User: The target is protein adenylyltransferase: MYVIETLRRHGKEIRERFSVRRMGVFGSYARGDQREGSDVDILVEFDKPTFDNFMDLSIYLKDLLGKEVDLVTPNSLSPYIRPMVEKEVVWCG

The starting antibody Fv, numbered sequentially along each chain, is: VH: QVQLVQSGAEVKKPGASVKVSCKASGYTVGSYRIHWVRQAPGQGLEWVGWIKLDSIQTFYAQKFRGRVTMTRDTSISTAYMELSRLRSDDTAVYYCARLLRSSVYRALAYWGRGTLVTVSS VL: QAVLTQPPSVSGAPGQRVTISCTGSSSNTEAFAGVHWYQQLPGTAPKLLIYGNNKRPSGVPDRFSGSKSGTSASLAITGLQAEDEADYYCQSNDYFYTITVFGGGTQLTVL

Co-folded model of the target and the binder:
């Protein structure tokens, strides 16, 4: 199952349940060079960023994808890697 | 079992650089953040930064920005921390640590034994 | 930037209960989400005792427990034993778990 397509298919639920404005995949799963055991790098923008939304979304995505996820926000990207992430991110809605 | 094996003690003069290594086994290195934490003699734990090897992500504590570089060699499952322009107050034990398998908590479950870096004239 | 404040030292007699506090700065209301605790025995690396406020990793005795209320977290040790004499650190994260912050540490003495 393709990670990006799965996330797009659940986009409405994700936005409504977790107050997500938009979400994208970057890193190895966006490039297609992931290895066995690679986690999924996910960039998320929240309308209302809370601890509960962050944790609940992380748990939901792990269960949905059957893979470990590394959920990050734009503020967690360092200035020198941000351009690379923005270039490669594949938005899922 | 997860193991983090660090390079041996280093003695350096002020102005030099040091590069500490952290070899991981028992898991895929690129799947987890490797944190670096230092502890000066008689002092508390001080976070230096982290590297996530499979996405080339790094994040450095503001205090070390411009002096620290974290790199990796995935072929030998090894992370590196290099600290430049050393000062005497950089004398510390430098630990590498890895997140708990459930990484959403960002808890440091596995620690190396530490590398003593002594900076003296 | 978030600051985590711990008492410098605490003490207790064998068999007693002790608590160690960890108080977060009020200037960053989300900085105190998910508090973790570490034990550092003399001459050794830190060991994870508690994560996510109150969860114990495998192998940690249930006499160690954690709690959090508001900007204050607490590590409790019941049935205090001589081998519990160590330094204890709390840790939290800032900006959705990007920046790691440690408390200053608490030296526990078993009398």
């Amino acid at each position: 199952m393709y990670v990006i397509e799965t996330l797009r298919r659940h986009g409405k639920e994700i936005r409504e349940r977790f107050s997500v404005r938009r979400m994208g995949v970057f890193g190895s799963y966006a490039r297609g060079d992931q290895r066995e055991g690679s986690d999924v790098d996910i960039l998320v923008e929240f309308d209302k960023p809370t601890f509960d939304n962050f944790m609940d979304l992380s748990i939901y995505l792990k269960d949905l994808l059957g893979k470990e996820v590394d959920l990050v926000t734009p503020n967690s990207l360092s200035p020198y890697i941000r351009p690379m992430v923005e270039k490669e991110v594949v938005w899922c809605g | 079992q997860v193991q983090l094996v660090q390079s041996g003690a280093e003695v350096k003069k002020p102005g030099a650089s040091v590069k500490v290594s952290c070899k991981a086994s028992g898991y895929t290195v690129g799947s987890y953040r490797i944190h670096w934490v230092r502890q000066a003699p008689g002092q508390g734990l001080e976070w230096v930064g982290w590297i996530k090897l499979d996405s080339i992500q790094t994040f450095y504590a503001q205090k070390f920005r411009g002096r620290v570089t974290m790199t990796r060699d995935t072929s030998i499952s090894t992370a590196y921390m290099e600290l430049s322009r050393l000062r005497s107050d950089d004398t510390a034990v430098y630990y590498c640590a890895r997140l708990l398998r459930s990484s959403v908590y960002r808890a440091l479950a596995y620690w190396g034994r530490g590398t003593l870096v002594t900076v003296s004239s | 930037q978030a600051v985590l404040t711990q008492p410098p030292s605490v003490s207790g007699a064998p068999g007693q209960r002790v608590t160690i506090s960890c108080t977060g700065s009020s200037s960053n209301t989300e900085a105190f989400a998910g508090v973790h605790w570490y034990q550092q025995l003399p001459g050794t690396a830190p060991k994870l005792l508690i994560y996510g406020n109150n969860k114990r990793p495998s192998g940690v005795p249930d006499r160690f427990s954690g709690s959090k209320s508001g900007t204050s977290a607490s590590l409790a040790i019941t049935g205090l034993q001589a081998e519990d004499e160590a330094d204890y650190y709390c840790q939290s994260n800032d900006y959705f778990y990007t920046i790691t912050v440690f408390g200053g540490g608490t030296q526990l003495t078993v009398l």

Advisor: All structures and binding effects here are predictions, not measurements, and may be mistaken.

User: What do heavy Gln57→Leu and light Thr98→Asn do together?

Advisor: Predicted affinity increases greatly, and this candidate becomes the reference for further swaps. Heavy Leu57 stays against target Phe26 but gives up glutamine's contact with target Ile81 and hydrogen bond to Asp41. Light Asn98 adds a hydrogen bond to target Ser76, while light Tyr95 replaces light Tyr97 against target Phe51 and Phe54. Neither swap can be credited alone.

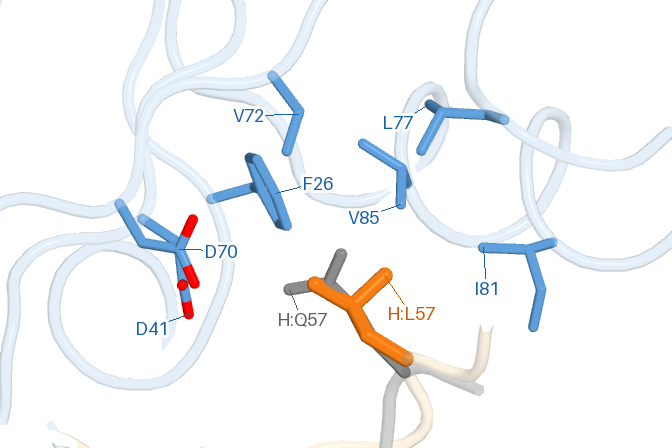
Heavy Gln57→Leu near target Phe26, Asp41 and Ile81, with the old side chain gray, the new one orange and target residues blue. Only one of the repeated predictions is pictured each time, with dashes for its possible hydrogen bonds; the text counts only contacts that most of the models share.

User: What about heavy Ser102→Arg?

Advisor: It underperforms in silico, so serine stays. Serine only grazes target Glu68, whereas arginine lies against it, forms a salt bridge with target Asp39 and hydrogen-bonds to the Gly37 backbone. However, heavy Arg106 loses its salt bridge to target Asp70, and heavy Ser103 its bond to the target Val69 backbone. Those losses may outweigh the gains.

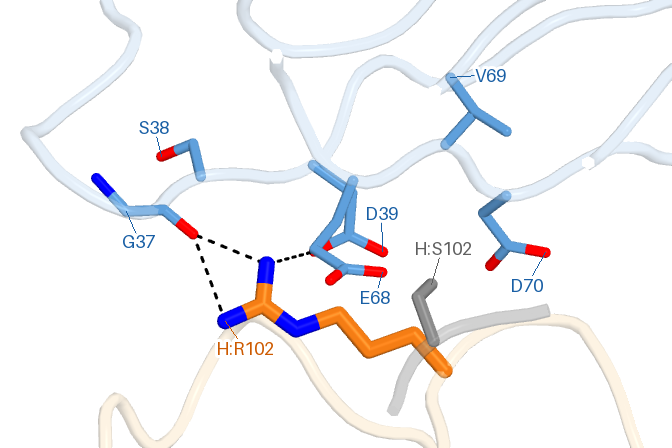
Heavy Ser102→Arg beside target Gly37, Asp39 and Glu68.

User: And heavy Val29→Tyr?

Advisor: Predicted affinity is higher, making this the reference. Valine scarcely reaches target Arg35, while the larger tyrosine rests on target Gly37. Neighboring heavy Gly30 gains a backbone-to-backbone hydrogen bond with that glycine, suggesting a better-seated loop, although heavy Ser103 loses its bond to target Val69.

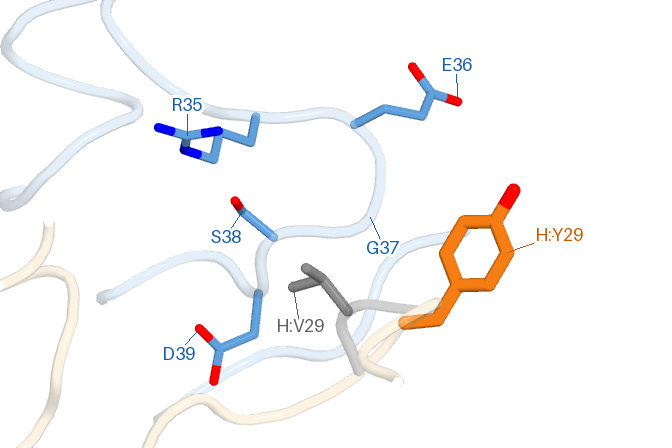
Heavy Val29→Tyr with target Arg35, Glu36 and Gly37.

User: How does light Tyr97→Leu fare?

Advisor: The swap is computed to be favorable and is carried forward. In the reference, tyrosine lies against target Asn75; leucine merely brushes target Ser76. With less contact and no new bond, the contacts do not explain the gain.

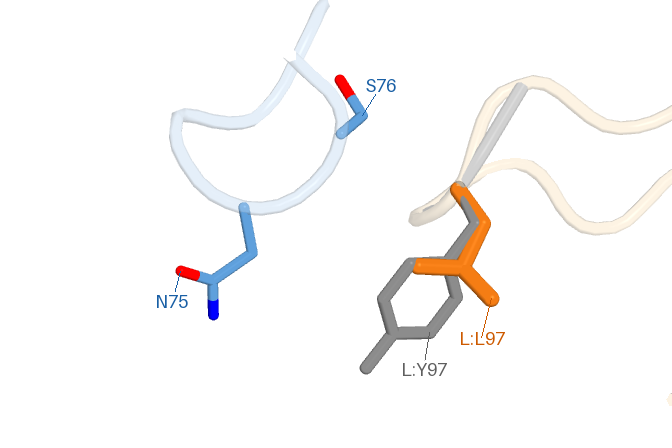
Light Tyr97→Leu near target Asn75 and Ser76.

User: What happens with light Phe96→Leu?

Advisor: Predicted affinity is about the same, so phenylalanine stays. Leucine retains the contacts with target Phe46, Pro49, Thr50 and Phe54, and its backbone still bonds to target Thr73, though packing there is lost. A smaller hydrophobic side chain seems sufficient for this patch.

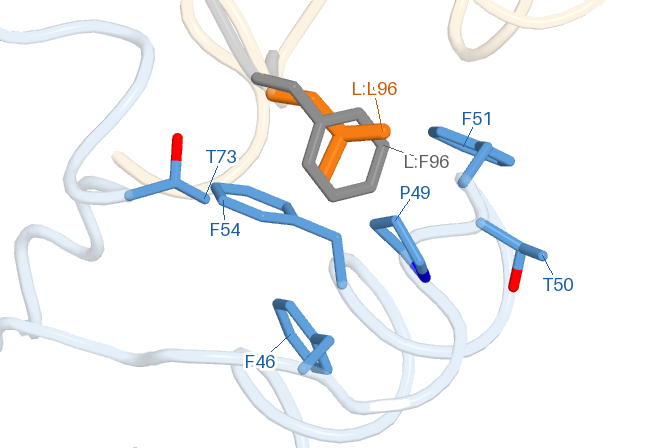
Light Phe96→Leu among target Phe46, Pro49, Phe54 and Thr73.

User: And heavy Phe59→Ile?

Advisor: It performs comparably in silico and is not adopted. The ring lies against target Ser76 and Leu77, whereas isoleucine only skims Ser76. Heavy Ser102 also loses a hydrogen bond to target Lys62, so these contacts appear dispensable here.

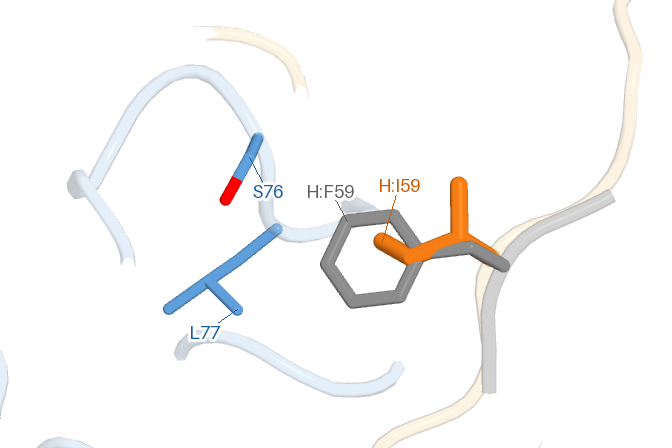
Heavy Phe59→Ile beside target Ser76 and Leu77.

User: What does light Gly34→Leu do?

Advisor: This candidate outperforms the reference in silico and replaces it. Glycine, having no side chain, hardly meets target Phe51, while leucine settles against the ring. Covering that nonpolar surface plausibly more than repays the hydrogen bond that heavy Arg106 loses to the target Leu71 backbone.

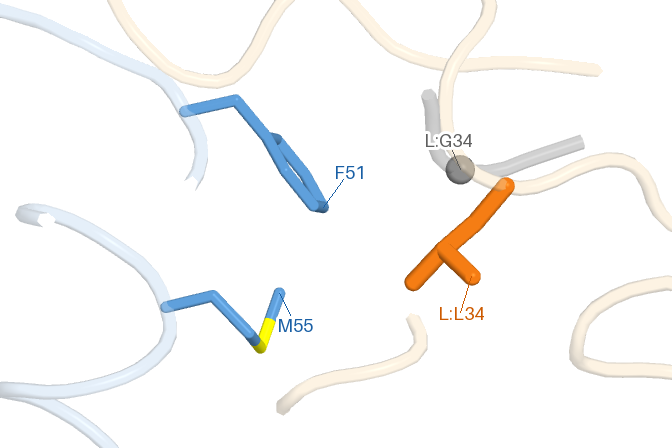
Light Gly34→Leu with target Phe51 and Met55.

User: How about light Leu97→Asn?

Advisor: Predicted affinity hardly moves, and leucine remains. Both residues make only glancing contact with target Ser76. Since a polar side chain does as well, the earlier gain may owe more to removing tyrosine than to leucine's hydrophobicity.

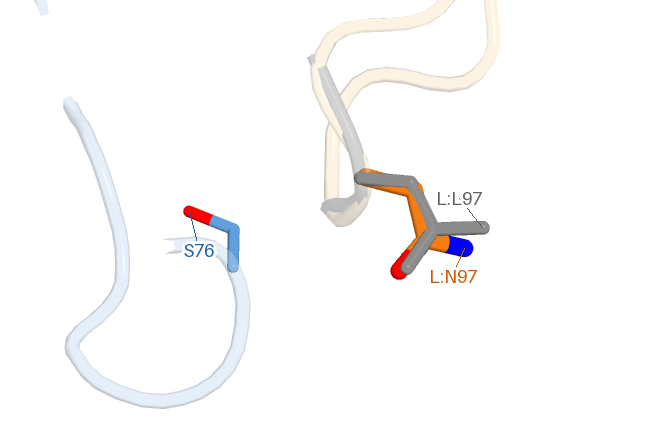
Light Leu97→Asn near target Ser76.

User: What if heavy Tyr32→Gln is paired with light Asn98→Leu?

Advisor: The pair is computed to be roughly neutral, and neither is kept. Heavy Tyr32 only skirts the target loop from Arg35 to Asp39; glutamine contacts target Ser38 and bonds through its backbone to Asp39. Light Leu98 trades the hydrogen bond to target Ser76 for packing against Val72 and Ser76.

Elsewhere, heavy Asp54 and Ser77 gain hydrogen bonds to target Ser28 and Arg35, respectively, while light Phe96 loses its bond to target Thr73. The swaps could be individually neutral or could cancel.

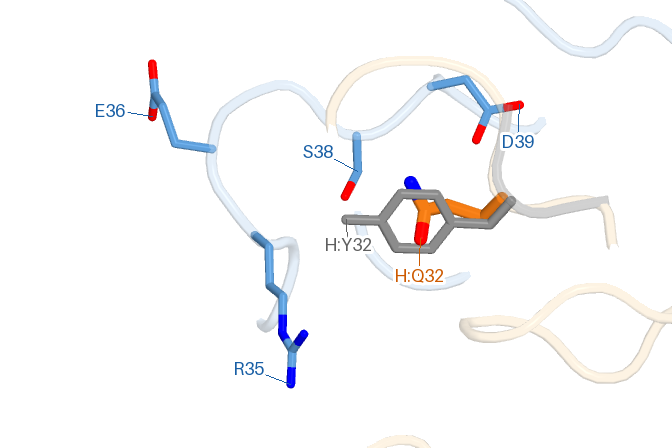
Heavy Tyr32→Gln alongside target Arg35, Ser38 and Asp39.

User: And heavy Val104→Ile?

Advisor: Predicted affinity is essentially unchanged, so valine stays. Both sit against target Met55, and isoleucine's extra carbon extends the contact to target Ser58 and Ile59. The wider footprint brings no evident benefit.

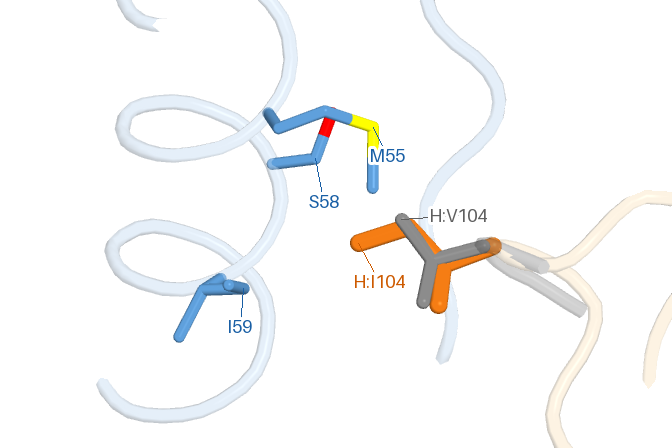
Heavy Val104→Ile with target Met55, Ser58 and Ile59.

User: What comes of light Tyr95→Phe?

Advisor: It roughly matches the reference in silico and is set aside. Either ring contacts target Phe51, Phe54 and Met55, suggesting that the hydroxyl adds little on this hydrophobic surface.

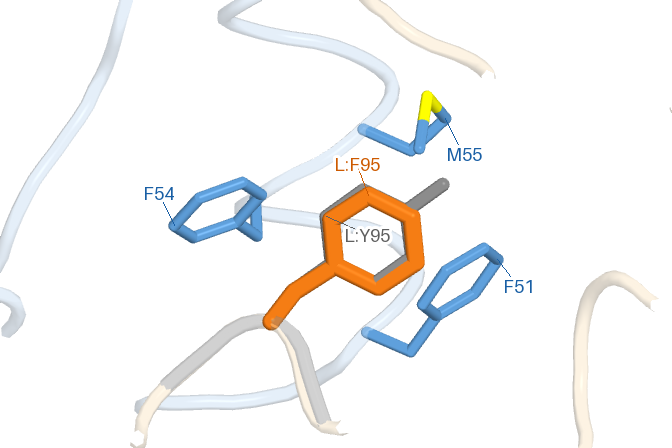
Light Tyr95→Phe beside target Phe51, Phe54 and Met55.

User: And heavy Tyr29→Phe?

Advisor: Predicted affinity decreases, so tyrosine is retained. In the current reference it hydrogen-bonds to target Glu36 and rests on Glu36 and Gly37, whereas phenylalanine just grazes target Arg35. Heavy Gly30 loses its backbone bond to target Gly37. New bonds from heavy Thr28 and Ser31 to that loop's backbone apparently do not compensate.

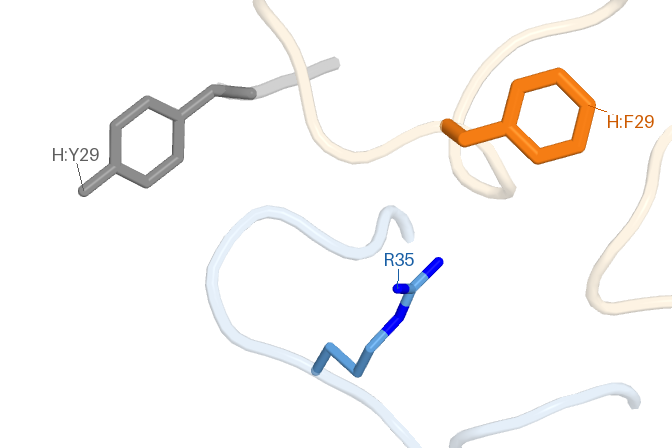
Heavy Tyr29→Phe near target Arg35, with the old binder superimposed on the new pose.

User: How does light Phe96→Trp compare?

Advisor: Predicted affinity is similar, and the reference stands. Tryptophan covers the same target residues but lacks the backbone bond to target Thr73. Heavy Thr74 and Ser77 gain bonds to target Arg35, while heavy Phe59 leaves target Leu77. Together with the leucine result, this suggests that light position 96 tolerates hydrophobic groups of several sizes.

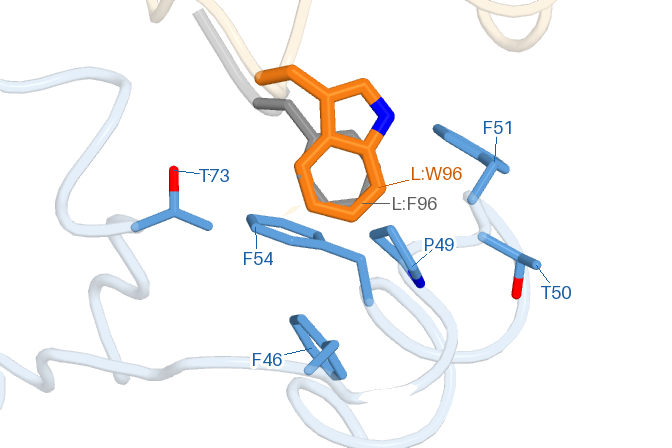
Light Phe96→Trp among target Phe46, Pro49, Phe54 and Thr73.

User: What about heavy Ser55→Arg?

Advisor: It is computed to be strongly unfavorable and is dropped. Serine sits lightly by target Gly27 and Asp41. Arginine presses against target Phe26 and Gly27 and forms a salt bridge with Glu88, but also approaches positively charged target Arg31. Heavy Ile56 loses contact with target Val85, and heavy Ser103 its backbone bond to target Glu68. Repulsion and added bulk may both be responsible.

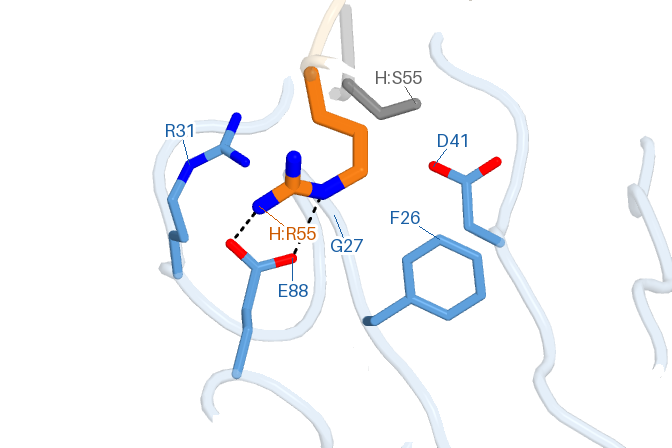
Heavy Ser55→Arg with target Phe26, Gly27, Arg31 and Glu88.

User: What do heavy Tyr29→Pro and heavy Val104→Ile do together?

Advisor: Predicted affinity stays about level, and neither is carried forward. Proline gives up tyrosine's interactions with target Glu36 and only brushes Gly37, while isoleucine again spans target Met55, Ser58 and Ile59. This candidate alone cannot show whether one swap offsets the other.

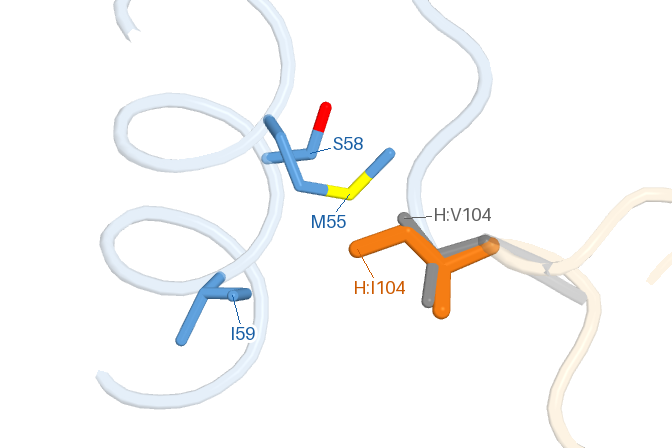
Heavy Val104→Ile beside target Met55, Ser58 and Ile59.

User: And heavy Tyr29→Pro by itself?

Advisor: It also performs on a par in silico, so tyrosine stays. Proline rests on target Gly37 without bonding to Glu36, so that bond appears unnecessary. Loop placement may matter more: tyrosine and proline both allow the backbone bond between heavy Gly30 and target Gly37, which is absent with valine and phenylalanine.

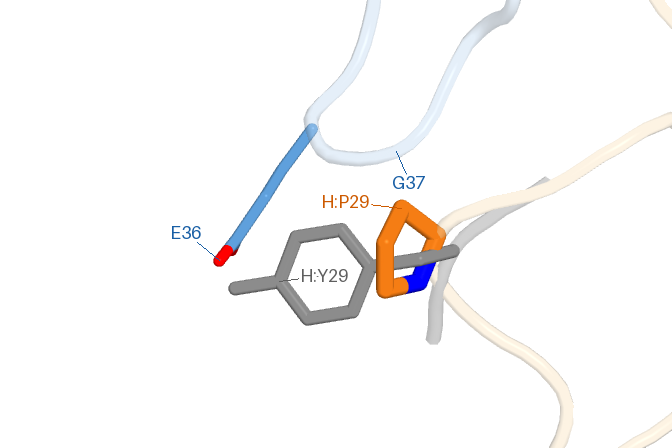
Heavy Tyr29→Pro near target Glu36 and Gly37.

User: Which candidate is best overall?

Advisor: It is the reference carrying heavy Val29→Tyr and Gln57→Leu with light Gly34→Leu, Tyr97→Leu and Thr98→Asn. Its predicted affinity is far higher than the starting design's, and its interface is modelled with confidence.

Its sequence is: VH: QVQLVQSGAEVKKPGASVKVSCKASGYTYGSYRIHWVRQAPGQGLEWVGWIKLDSILTFYAQKFRGRVTMTRDTSISTAYMELSRLRSDDTAVYYCARLLRSSVYRALAYWGRGTLVTVSS VL: QAVLTQPPSVSGAPGQRVTISCTGSSSNTEAFALVHWYQQLPGTAPKLLIYGNNKRPSGVPDRFSGSKSGTSASLAITGLQAEDEADYYCQSNDYFLNITVFGGGTQLTVL

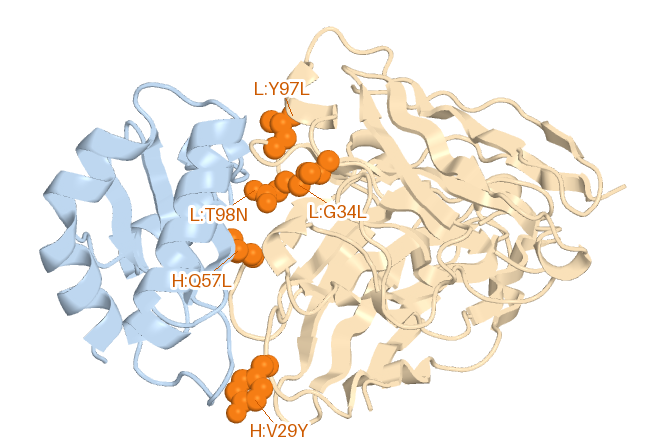
The whole final complex, with the target pale blue, the binder pale orange and side chains that differ from the start as orange spheres.

User: What does this target want from a binder?

Advisor: The predictions favor hydrophobic cover over target Phe51, Phe54 and Met55, supplied by light Leu34, Tyr95 and Phe96 and heavy Val104. Enlarging the last two brings no clear gain. At light position 97, they prefer leucine or asparagine to tyrosine.

Heavy Leu57 against target Phe26 and light Asn98 at target Ser76 are supported as a pair. Heavy position 29 does best with tyrosine or proline, probably by seating the neighboring backbone against target Gly37.

Positive charges on heavy Arg33, Lys52 and Arg106 meet target Asp70, with the lysine also reaching target Asp39 and Asp41. Yet the predictions favor keeping small serines at heavy positions 55 and 102 and avoiding arginine there, where a new salt bridge comes with the loss of existing contacts.